Designing a nanobody against the nickel metallochaperone HypA

The target is the hydrogenase maturation nickel metallochaperone HypA from a Candidatus Bathyarchaeota archaeon.

Target sequence: MRNQKKSSRSILVRKVEEFLSQGRNKFYLREIVEEAHVSLIDAENFFLPLLKEHEVKGFLEVRCPTCEAELGTYKRYPEIPEELFCEFCETEFPRSSEYVEIVLEVVGKFFRATKDFSTFNSKKTHKNGNEQIIERCY

Starting nanobody, numbered sequentially along the chain: QVQLVESGGGLVQAGGSLRLSCAASGSISSIKTMGWYRQAPGKQRDFLAVISSRGRTRYADSVKGRFTISRDNAKNTAYLQMNSLKVEDTAVYYCAAIIEDDLSKIYWGQGTQVTVSS

Modelled complex:
Amino acid sequence: MRNQKKSSRSILVRKVEEFLSQGRNKFYLREIVEEAHVSLIDAENFFLPLLKEHEVKGFLEVRCPTCEAELGTYKRYPEIPEELFCEFCETEFPRSSEYVEIVLEVVGKFFRATKDFSTFNSKKTHKNGNEQIIERCY
Amino acid sequence: QVQLVESGGGLVQAGGSLRLSCAASGSISSIKTMGWYRQAPGKQRDFLAVISSRGRTRYADSVKGRFTISRDNAKNTAYLQMNSLKVEDTAVYYCAAIIEDDLSKIYWGQGTQVTVSS
């Protein structure tokens, strides 16, 4: 009997392991959502405990809306300048969440965290950090 | 590793046209944005045009209406069609690109000379 919890969670584990096997320890949240064919909510719920346990780091990357150049990496949304300038294409634009990508970086213990995924929900009751991926955009 | 090679430069009379090409090679699984710049002797490098992977374009005011940027994603190549050329368009023309592997780095070509004679 298949269980539905395995479909999203195990797909996300396998996709992250695939990235790591390719030598990639950084990826966009949007990228993994698209390639794993999971909902954004499922991906956020998967990564949130990993962020709280410091198995994954999260960053905000501002990208130019015209040329998609990276204009900076920030920890929290309010740290992003209210007015931005792209030196690559000379576009001026205001800060907006639609120009922000969430970057996830796996820190070197991911394999152990993924092997313990059956206990993942119990770790979500830990109140270590309280900053969620979505909260960093607001 | 990514390399950009410009071609299509040369000598042209004022009022004429040239088409520049910029071919990207190497480990190029995901080229995001490509653009064109130029630098005349003793001057700063000037932005000309940019095209995103989705085909959005932006032009410097000095070339708007005369220059057209395009790209062929299958060939990892960008083009700059330059029409109604003027003597003041004489410069070394550089291609630039941003790749997915390191969005904080701009890759530059070696440049190709364009000389517009009166």
């Amino acid at each position: 009997m298949r269980n539905q919890k395995k479909s999203s969670r195990s797909i996300l584990v396998r996709k992250v392991e695939e990235f790591l096997s390719q030598g990639r320890n950084k990826f966009y949240l949007r990228e993994i959502v698209e390639e794993a064919h999971v909902s954004l909510i499922d991906a956020e719920n998967f990564f949130l405990p990993l962020l709280k346990e410091h198995e994954v780091k999260g960053f905000l990357e501002v990208r130019c809306p015209t040329c998609e150049a990276e204009l900076g990496t920030y920890k929290r949304y309010p740290e992003i300048p209210e007015e931005l300038f792209c030196e690559f294409c000379e576009t001026e634009f205001p800060r907006s969440s639609e120009y922000v990508e969430i970057v996830l970086e796996v820190v070197g213990k991911f394999f152990r965290a993924t092997k313990d995924f059956s206990t993942f929900n119990s770790k979500k009751t830990h109140k270590n950090g309280n900053e969620q991926i979505i909260e960093r955009c607001y | 590793q990514v390399q950009l090679v410009e071609s299509g430069g040369g000598l042209v009379q004022a009022g004429g046209s040239l088409r520049l090409s910029c071919a990207a090679s190497g480990s190029i699984s995901s080229i995001k944005t490509m653009g064109w710049y130029r630098q005349a002797p003793g001057k700063q490098r000037d932005f000309l045009a940019v095209i995103s992977s989705r085909g959005r374009t932006r032009y410097a005011d000095s070339v708007k209406g005369r220059f057209t940027i395009s790209r062929d994603n299958a060939k990892n190549t960008a083009y700059l069609q330059m029409n109604s050329l003027k003597v003041e368009d004489t410069a070394v023309y550089y291609c630039a690109a941003i790749i997915e592997d390191d969005l904080s780095k701009i890759y530059w070509g070696q440049g190709t000379q364009v000389t517009v004679s009166s």

All structures and binding effects here are model predictions, and experiments might show something different.

1. Problem: Does the I98V+S104D mutant represent a predicted improvement in binding? Solution: No, a regression. In the binder's CDR3 loop, Ile98 loses a methyl group and Ser104 gives way to an acid. Neither the start nor the mutant has a reliable placement on the target, so contacts cannot explain the decline.

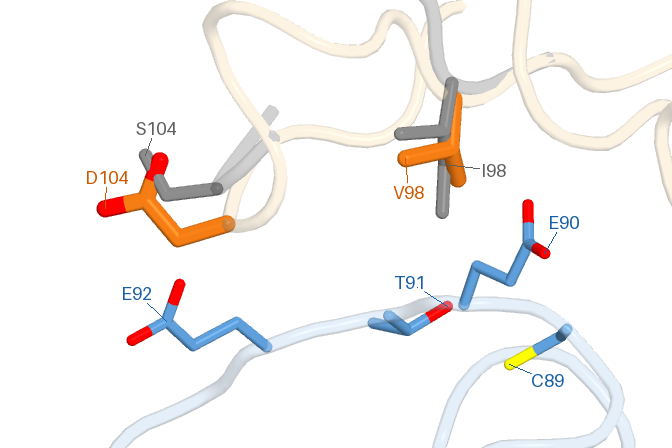
I98V+S104D near target Cys89, Glu90 and Thr91, with the old binder overlaid on the new pose (old side chains gray, new ones orange, target residues blue). In every panel, a dashed line is a polar contact in that particular model; some don't hold up in repeat predictions, and the text doesn't count them.

2. Problem: Is S52H+R54N bad news for predicted binding? Solution: Yes, it is bad news. These CDR2 mutations add a ring and remove a positive charge, but the binder still has no dependable pose from which to read a cause.

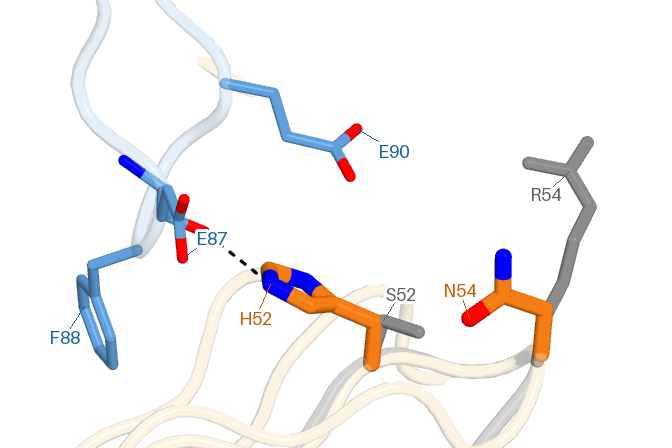
S52H+R54N near target Glu87, Phe88 and Glu90, with the old binder overlaid on the new pose.

3. Problem: What is the expected affinity change for K32R+A96H? Solution: A decrease. Arginine preserves the charge in CDR1, while histidine adds bulk at the base of CDR3. The docking remains too uncertain to say which matters.

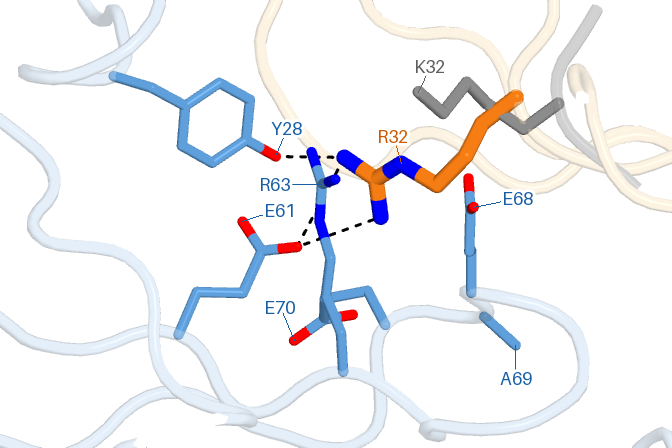
K32R near target Glu61, Arg63, Glu68 and Glu70.

4. Problem: Is G35S+L103P predicted to bind better, worse or the same? Solution: Worse. Replacing glycine at the end of CDR1 and putting proline in CDR3 both restrict the backbone, though no trustworthy pose links this to the result. The starting sequence remains the working design.

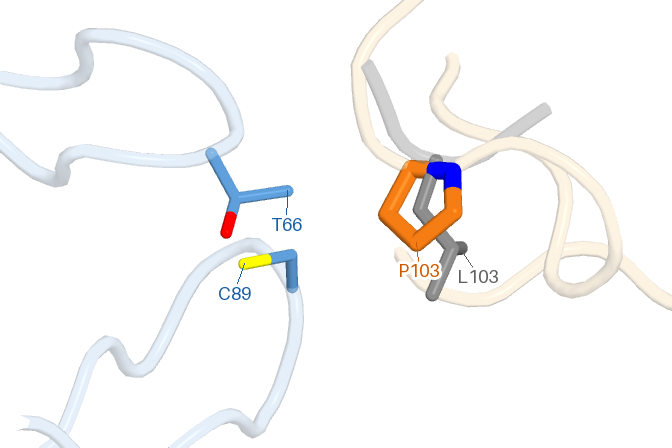
L103P near target Thr66 and Cys89, with the old binder overlaid on the new pose.

5. Problem: Does E100V+S104V improve predicted binding? Solution: Yes, greatly, and it becomes the working design. A credible pose now appears. In CDR3, Val104 makes a backbone hydrogen bond to target Tyr28 and rests against target Arg63, while Val100 makes no lasting contact. Valine favors an extended backbone, which may suit the target strand carrying Tyr28, although the two mutations are not tested separately.

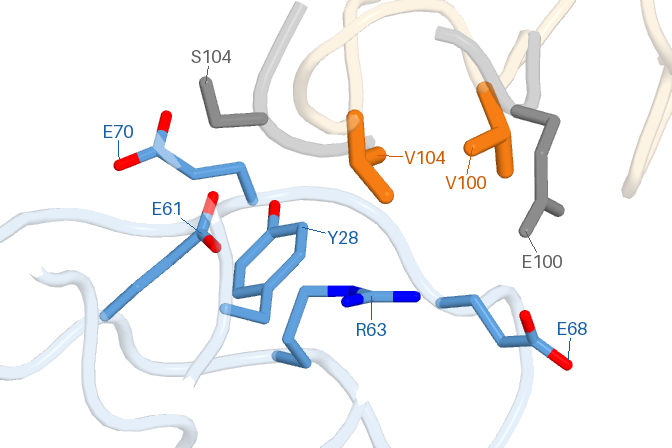
E100V+S104V near target Tyr28, Glu61 and Arg63, with the old binder overlaid on the new pose.

6. Problem: Is D102E+L103I bad news for predicted binding? Solution: Yes, very bad. In the working design's CDR3, Asp102 forms a salt bridge and a backbone hydrogen bond with target Arg24, and Leu103 nestles against target Lys26, Phe27, Tyr28 and Val103. The mutant has no reliable pose. Since charge and hydrophobicity are preserved, side-chain length or branching probably matters here.

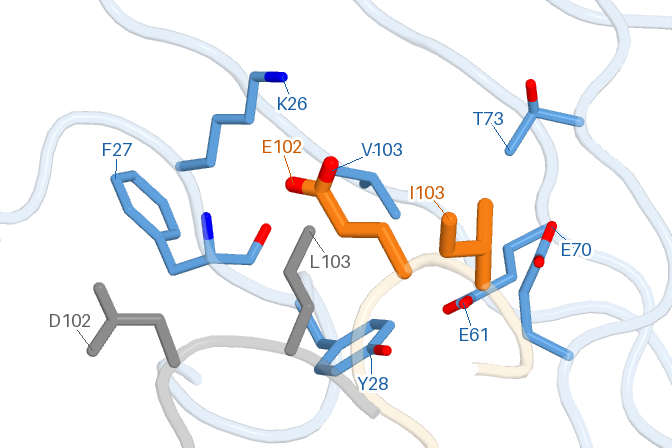
D102E+L103I near target Lys26, Phe27, Tyr28 and Val103, with the mutant overlaid on the earlier pose.

7. Problem: What affinity change is expected for V50F+L103M? Solution: A large decrease. Val50 in CDR2 sits against target Cys89, and Leu103 occupies the patch around target Phe27. With their replacements, the binder no longer docks convincingly. Phenylalanine may be too bulky, or flexible methionine may fit less snugly than leucine.

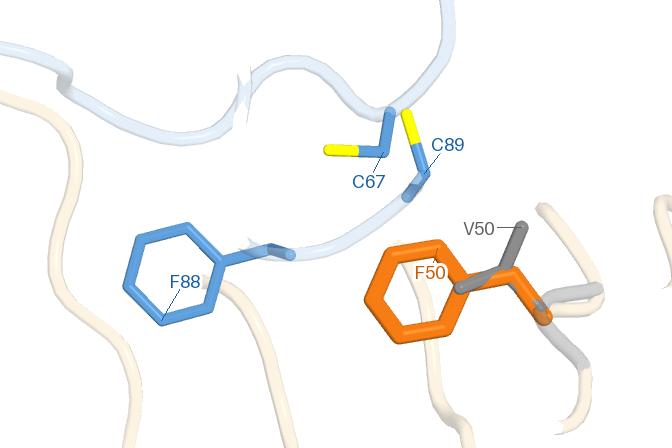
V50F near target Cys67, Phe88 and Cys89, with the mutant overlaid on the earlier pose.

8. Problem: Is T33S+D102N predicted to be better, worse or the same as the working design? Solution: Better, and both mutations are carried forward. Ser33 in CDR1 keeps threonine's hydrogen bond to the backbone of target Cys67. Asn102 trades the salt bridge with target Arg24 for a hydrogen bond, suggesting that charge is dispensable there. Binder Ile98 loses touch with target Cys67 and Glu68, and the contacts do not clearly account for the gain.

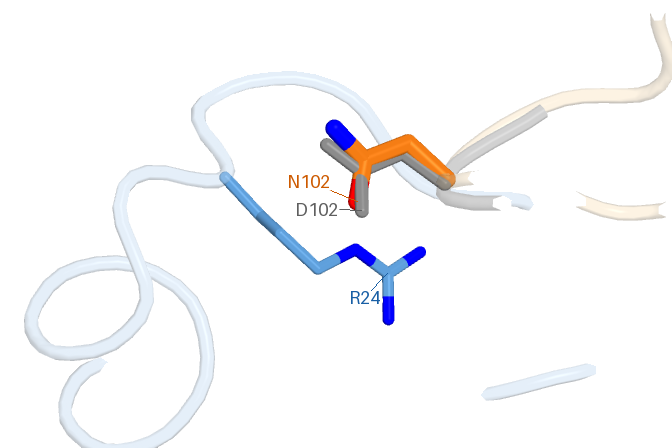
D102N beside target Arg24.

9. Problem: Does L103S+V104S represent an improvement in modelled binding? Solution: No, a large regression. Binder position 103 leaves the patch around target Phe27, and position 104 loses target Tyr28 and Arg63. Both serines contact target Glu70 instead, and binder Asn102 loses its side-chain hydrogen bond to target Arg24. Small polar side chains apparently cannot anchor this stretch of CDR3.

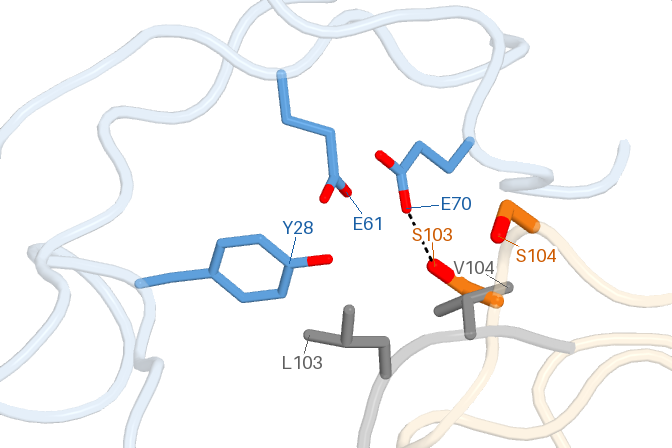
L103S+V104S near target Tyr28, Glu61 and Glu70, with the old binder overlaid on the new pose.

10. Problem: Does L103E+V104K spell trouble for predicted binding? Solution: Yes, serious trouble. Lys104 gains a salt bridge to target Glu70 but gives up valine's hold on target Tyr28 and Arg63. Glu103 finds no stable partner, and binder Asn102 again loses its hydrogen bond to target Arg24. A new charge pair seems a poor substitute for the hydrophobic fit.

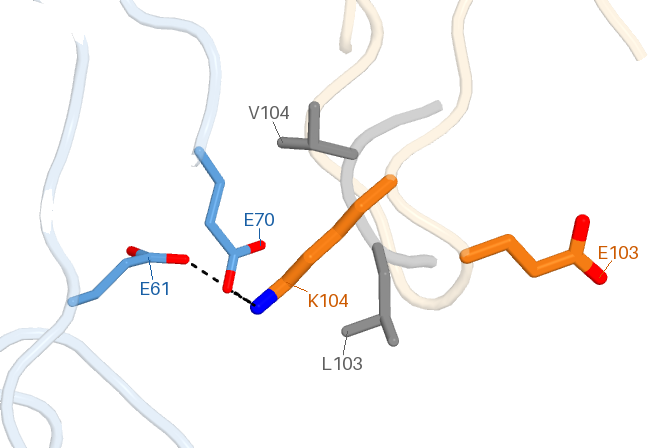
L103E+V104K near target Glu61 and Glu70, with the old binder overlaid on the new pose.

11. Problem: What is the expected affinity change for V50F+I98W? Solution: A steep decrease. Phe50 touches target Thr66 and Cys67 instead of Cys89, while Trp98 retains isoleucine's contact with target Ala69. The binder moves, gaining hydrogen bonds from Asn102 to target Asn25 and Lys26 but breaking the one from Ser33 to target Cys67. The large rings probably crowd the target's loops.

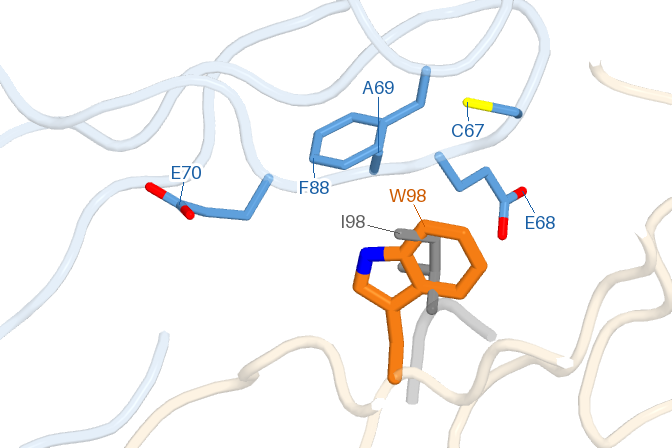
I98W near target Cys67, Ala69 and Phe88.

12. Problem: Is R58I+N102L predicted to bind better, worse or the same? Solution: Much worse. Arg58 in CDR2 donates hydrogen bonds to the backbone of target Cys89 and Glu90, which isoleucine's side chain cannot do. Leu102 keeps the backbone hydrogen bond to target Arg24 but loses the side-chain one. The pose changes, and the lost polar links are a likely cost.

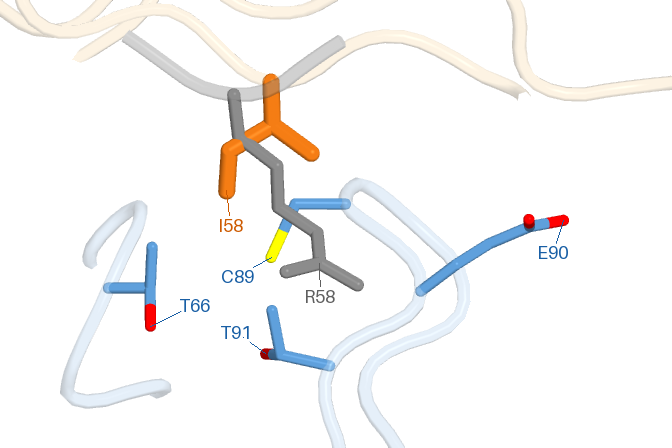
R58I near target Thr66, Cys89, Glu90 and Thr91.

13. Problem: Does V100E+I106N improve predicted binding? Solution: Yes, and it becomes the working design. Neither Val100 nor Ile106 in CDR3 holds the target consistently. Asn106 lies against target Ala69 and Phe88 and hydrogen-bonds to the backbone of target Glu70, while the restored Glu100 only grazes target Tyr28. Asparagine is thus the likelier source of the gain, which comes despite binder Arg58 losing target Thr66 and Glu90. Val100 is evidently not essential for docking.

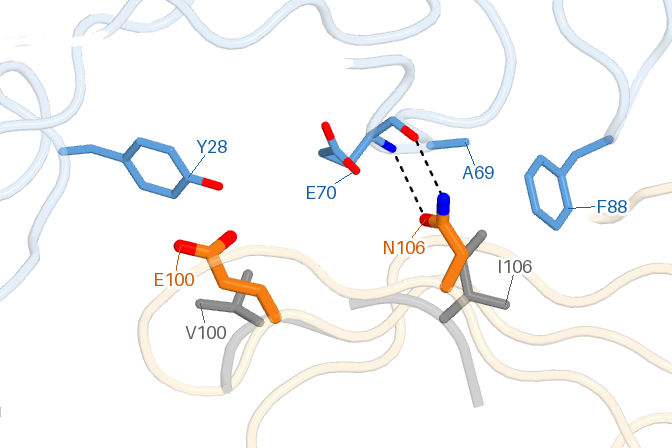
V100E+I106N near target Tyr28, Ala69, Glu70 and Phe88.

14. Problem: Is N102D+N106V bad news for modelled binding? Solution: Yes, very much so. Val106 still touches target Phe88 but loses Ala69 and the hydrogen bond to Glu70. Asp102 regains its salt bridge with target Arg24 and binder Glu100 forms one with target Arg63, while Leu103 slips off target Val103. Since aspartate is tolerated in mutant 5, losing Asn106 may be the greater cost.

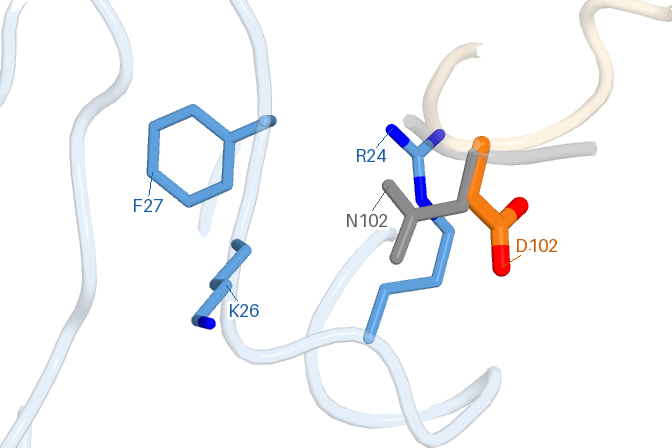
N102D near target Arg24, Lys26 and Phe27.

15. Problem: What affinity change is expected for S33V+I98L? Solution: A large decrease, with no reliable pose left. Valine lacks the hydroxyl that serine and threonine both offer to the backbone of target Cys67. Leucine reshapes the binder side chain lying against target Ala69 and Phe88. Either change could be responsible.

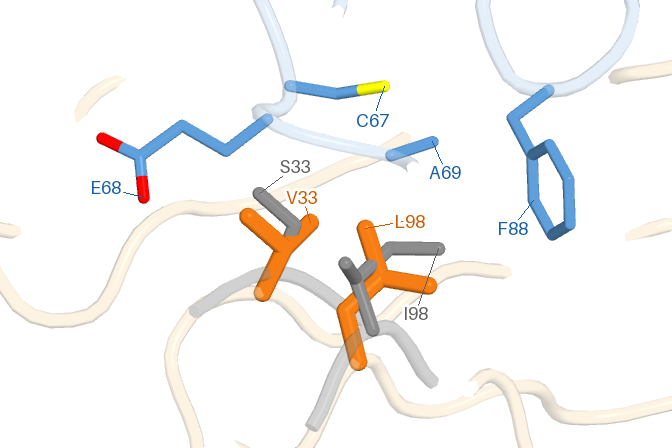
S33V+I98L near target Cys67, Glu68, Ala69 and Phe88.

16. Problem: Is S33D+R58F predicted to be better, worse or the same as the working design? Solution: Far worse, and the docking again becomes uncertain. Ser33 hydrogen-bonds to the backbone of target Cys67, and Arg58 to target Thr91 and the backbone of Cys89. Neither replacement side chain is a comparable donor, and aspartate may also be repelled by target Glu68.

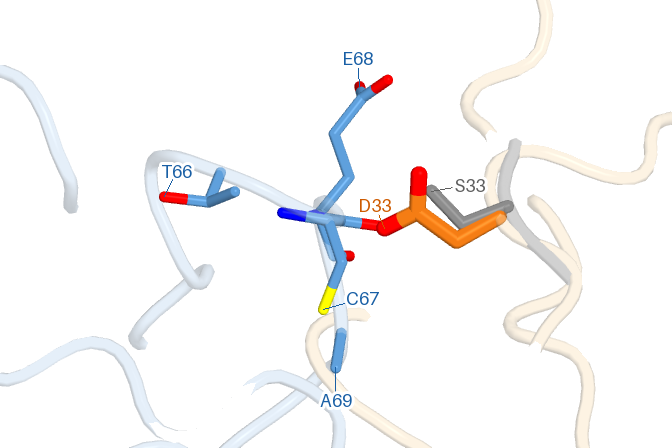
S33D near target Thr66, Cys67 and Glu68, with the mutant overlaid on the earlier pose.

The best design overall is mutant 13, which carries T33S+D102N+S104V+I106N relative to the start. It has a confidently modelled interface and is predicted to bind far better.

Final sequence: QVQLVESGGGLVQAGGSLRLSCAASGSISSIKSMGWYRQAPGKQRDFLAVISSRGRTRYADSVKGRFTISRDNAKNTAYLQMNSLKVEDTAVYYCAAIIEDNLVKNYWGQGTQVTVSS

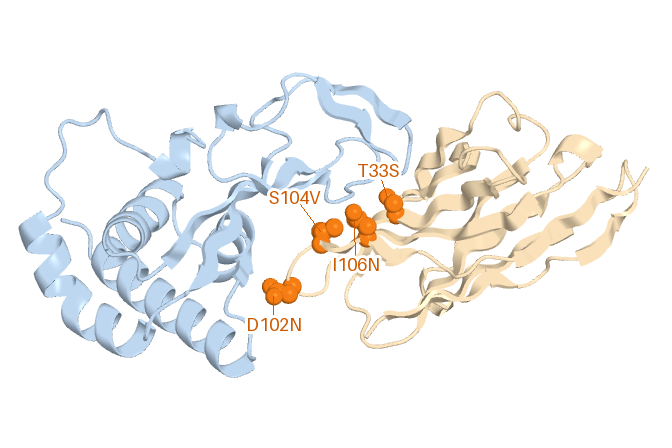
The final complex, with the target pale blue, the binder pale orange and side chains that differ from the start as orange spheres.

Because the mutations come in pairs, individual preferences remain inferences. In the binder's CDR3, the predictions favor leucine at 103 against target Lys26, Phe27, Tyr28 and Val103, and valine at 104 with its backbone bonded to target Tyr28. On either side, they favor asparagine at 102 for target Arg24 and at 106 for the backbone of target Glu70.

The target's cysteine-bearing loops appear to want hydrogen-bond donors and a close hydrophobic fit. Binder Ser33 supplies a hydroxyl to target Cys67, and Arg58 reaches target Cys89 and Thr91. Compact Val50 meets target Cys89, while Ala96 and Ile98 join framework Tyr37, Phe47 and Trp108 around target Phe88.

The predictions argue against large rings at binder positions 50 and 98, polar or charged residues at 103 and 104, even conservative replacements of Leu103, and removal of the hydrogen-bonding side chains at 33, 58 and 106. Added salt bridges do not appear to make up for such losses.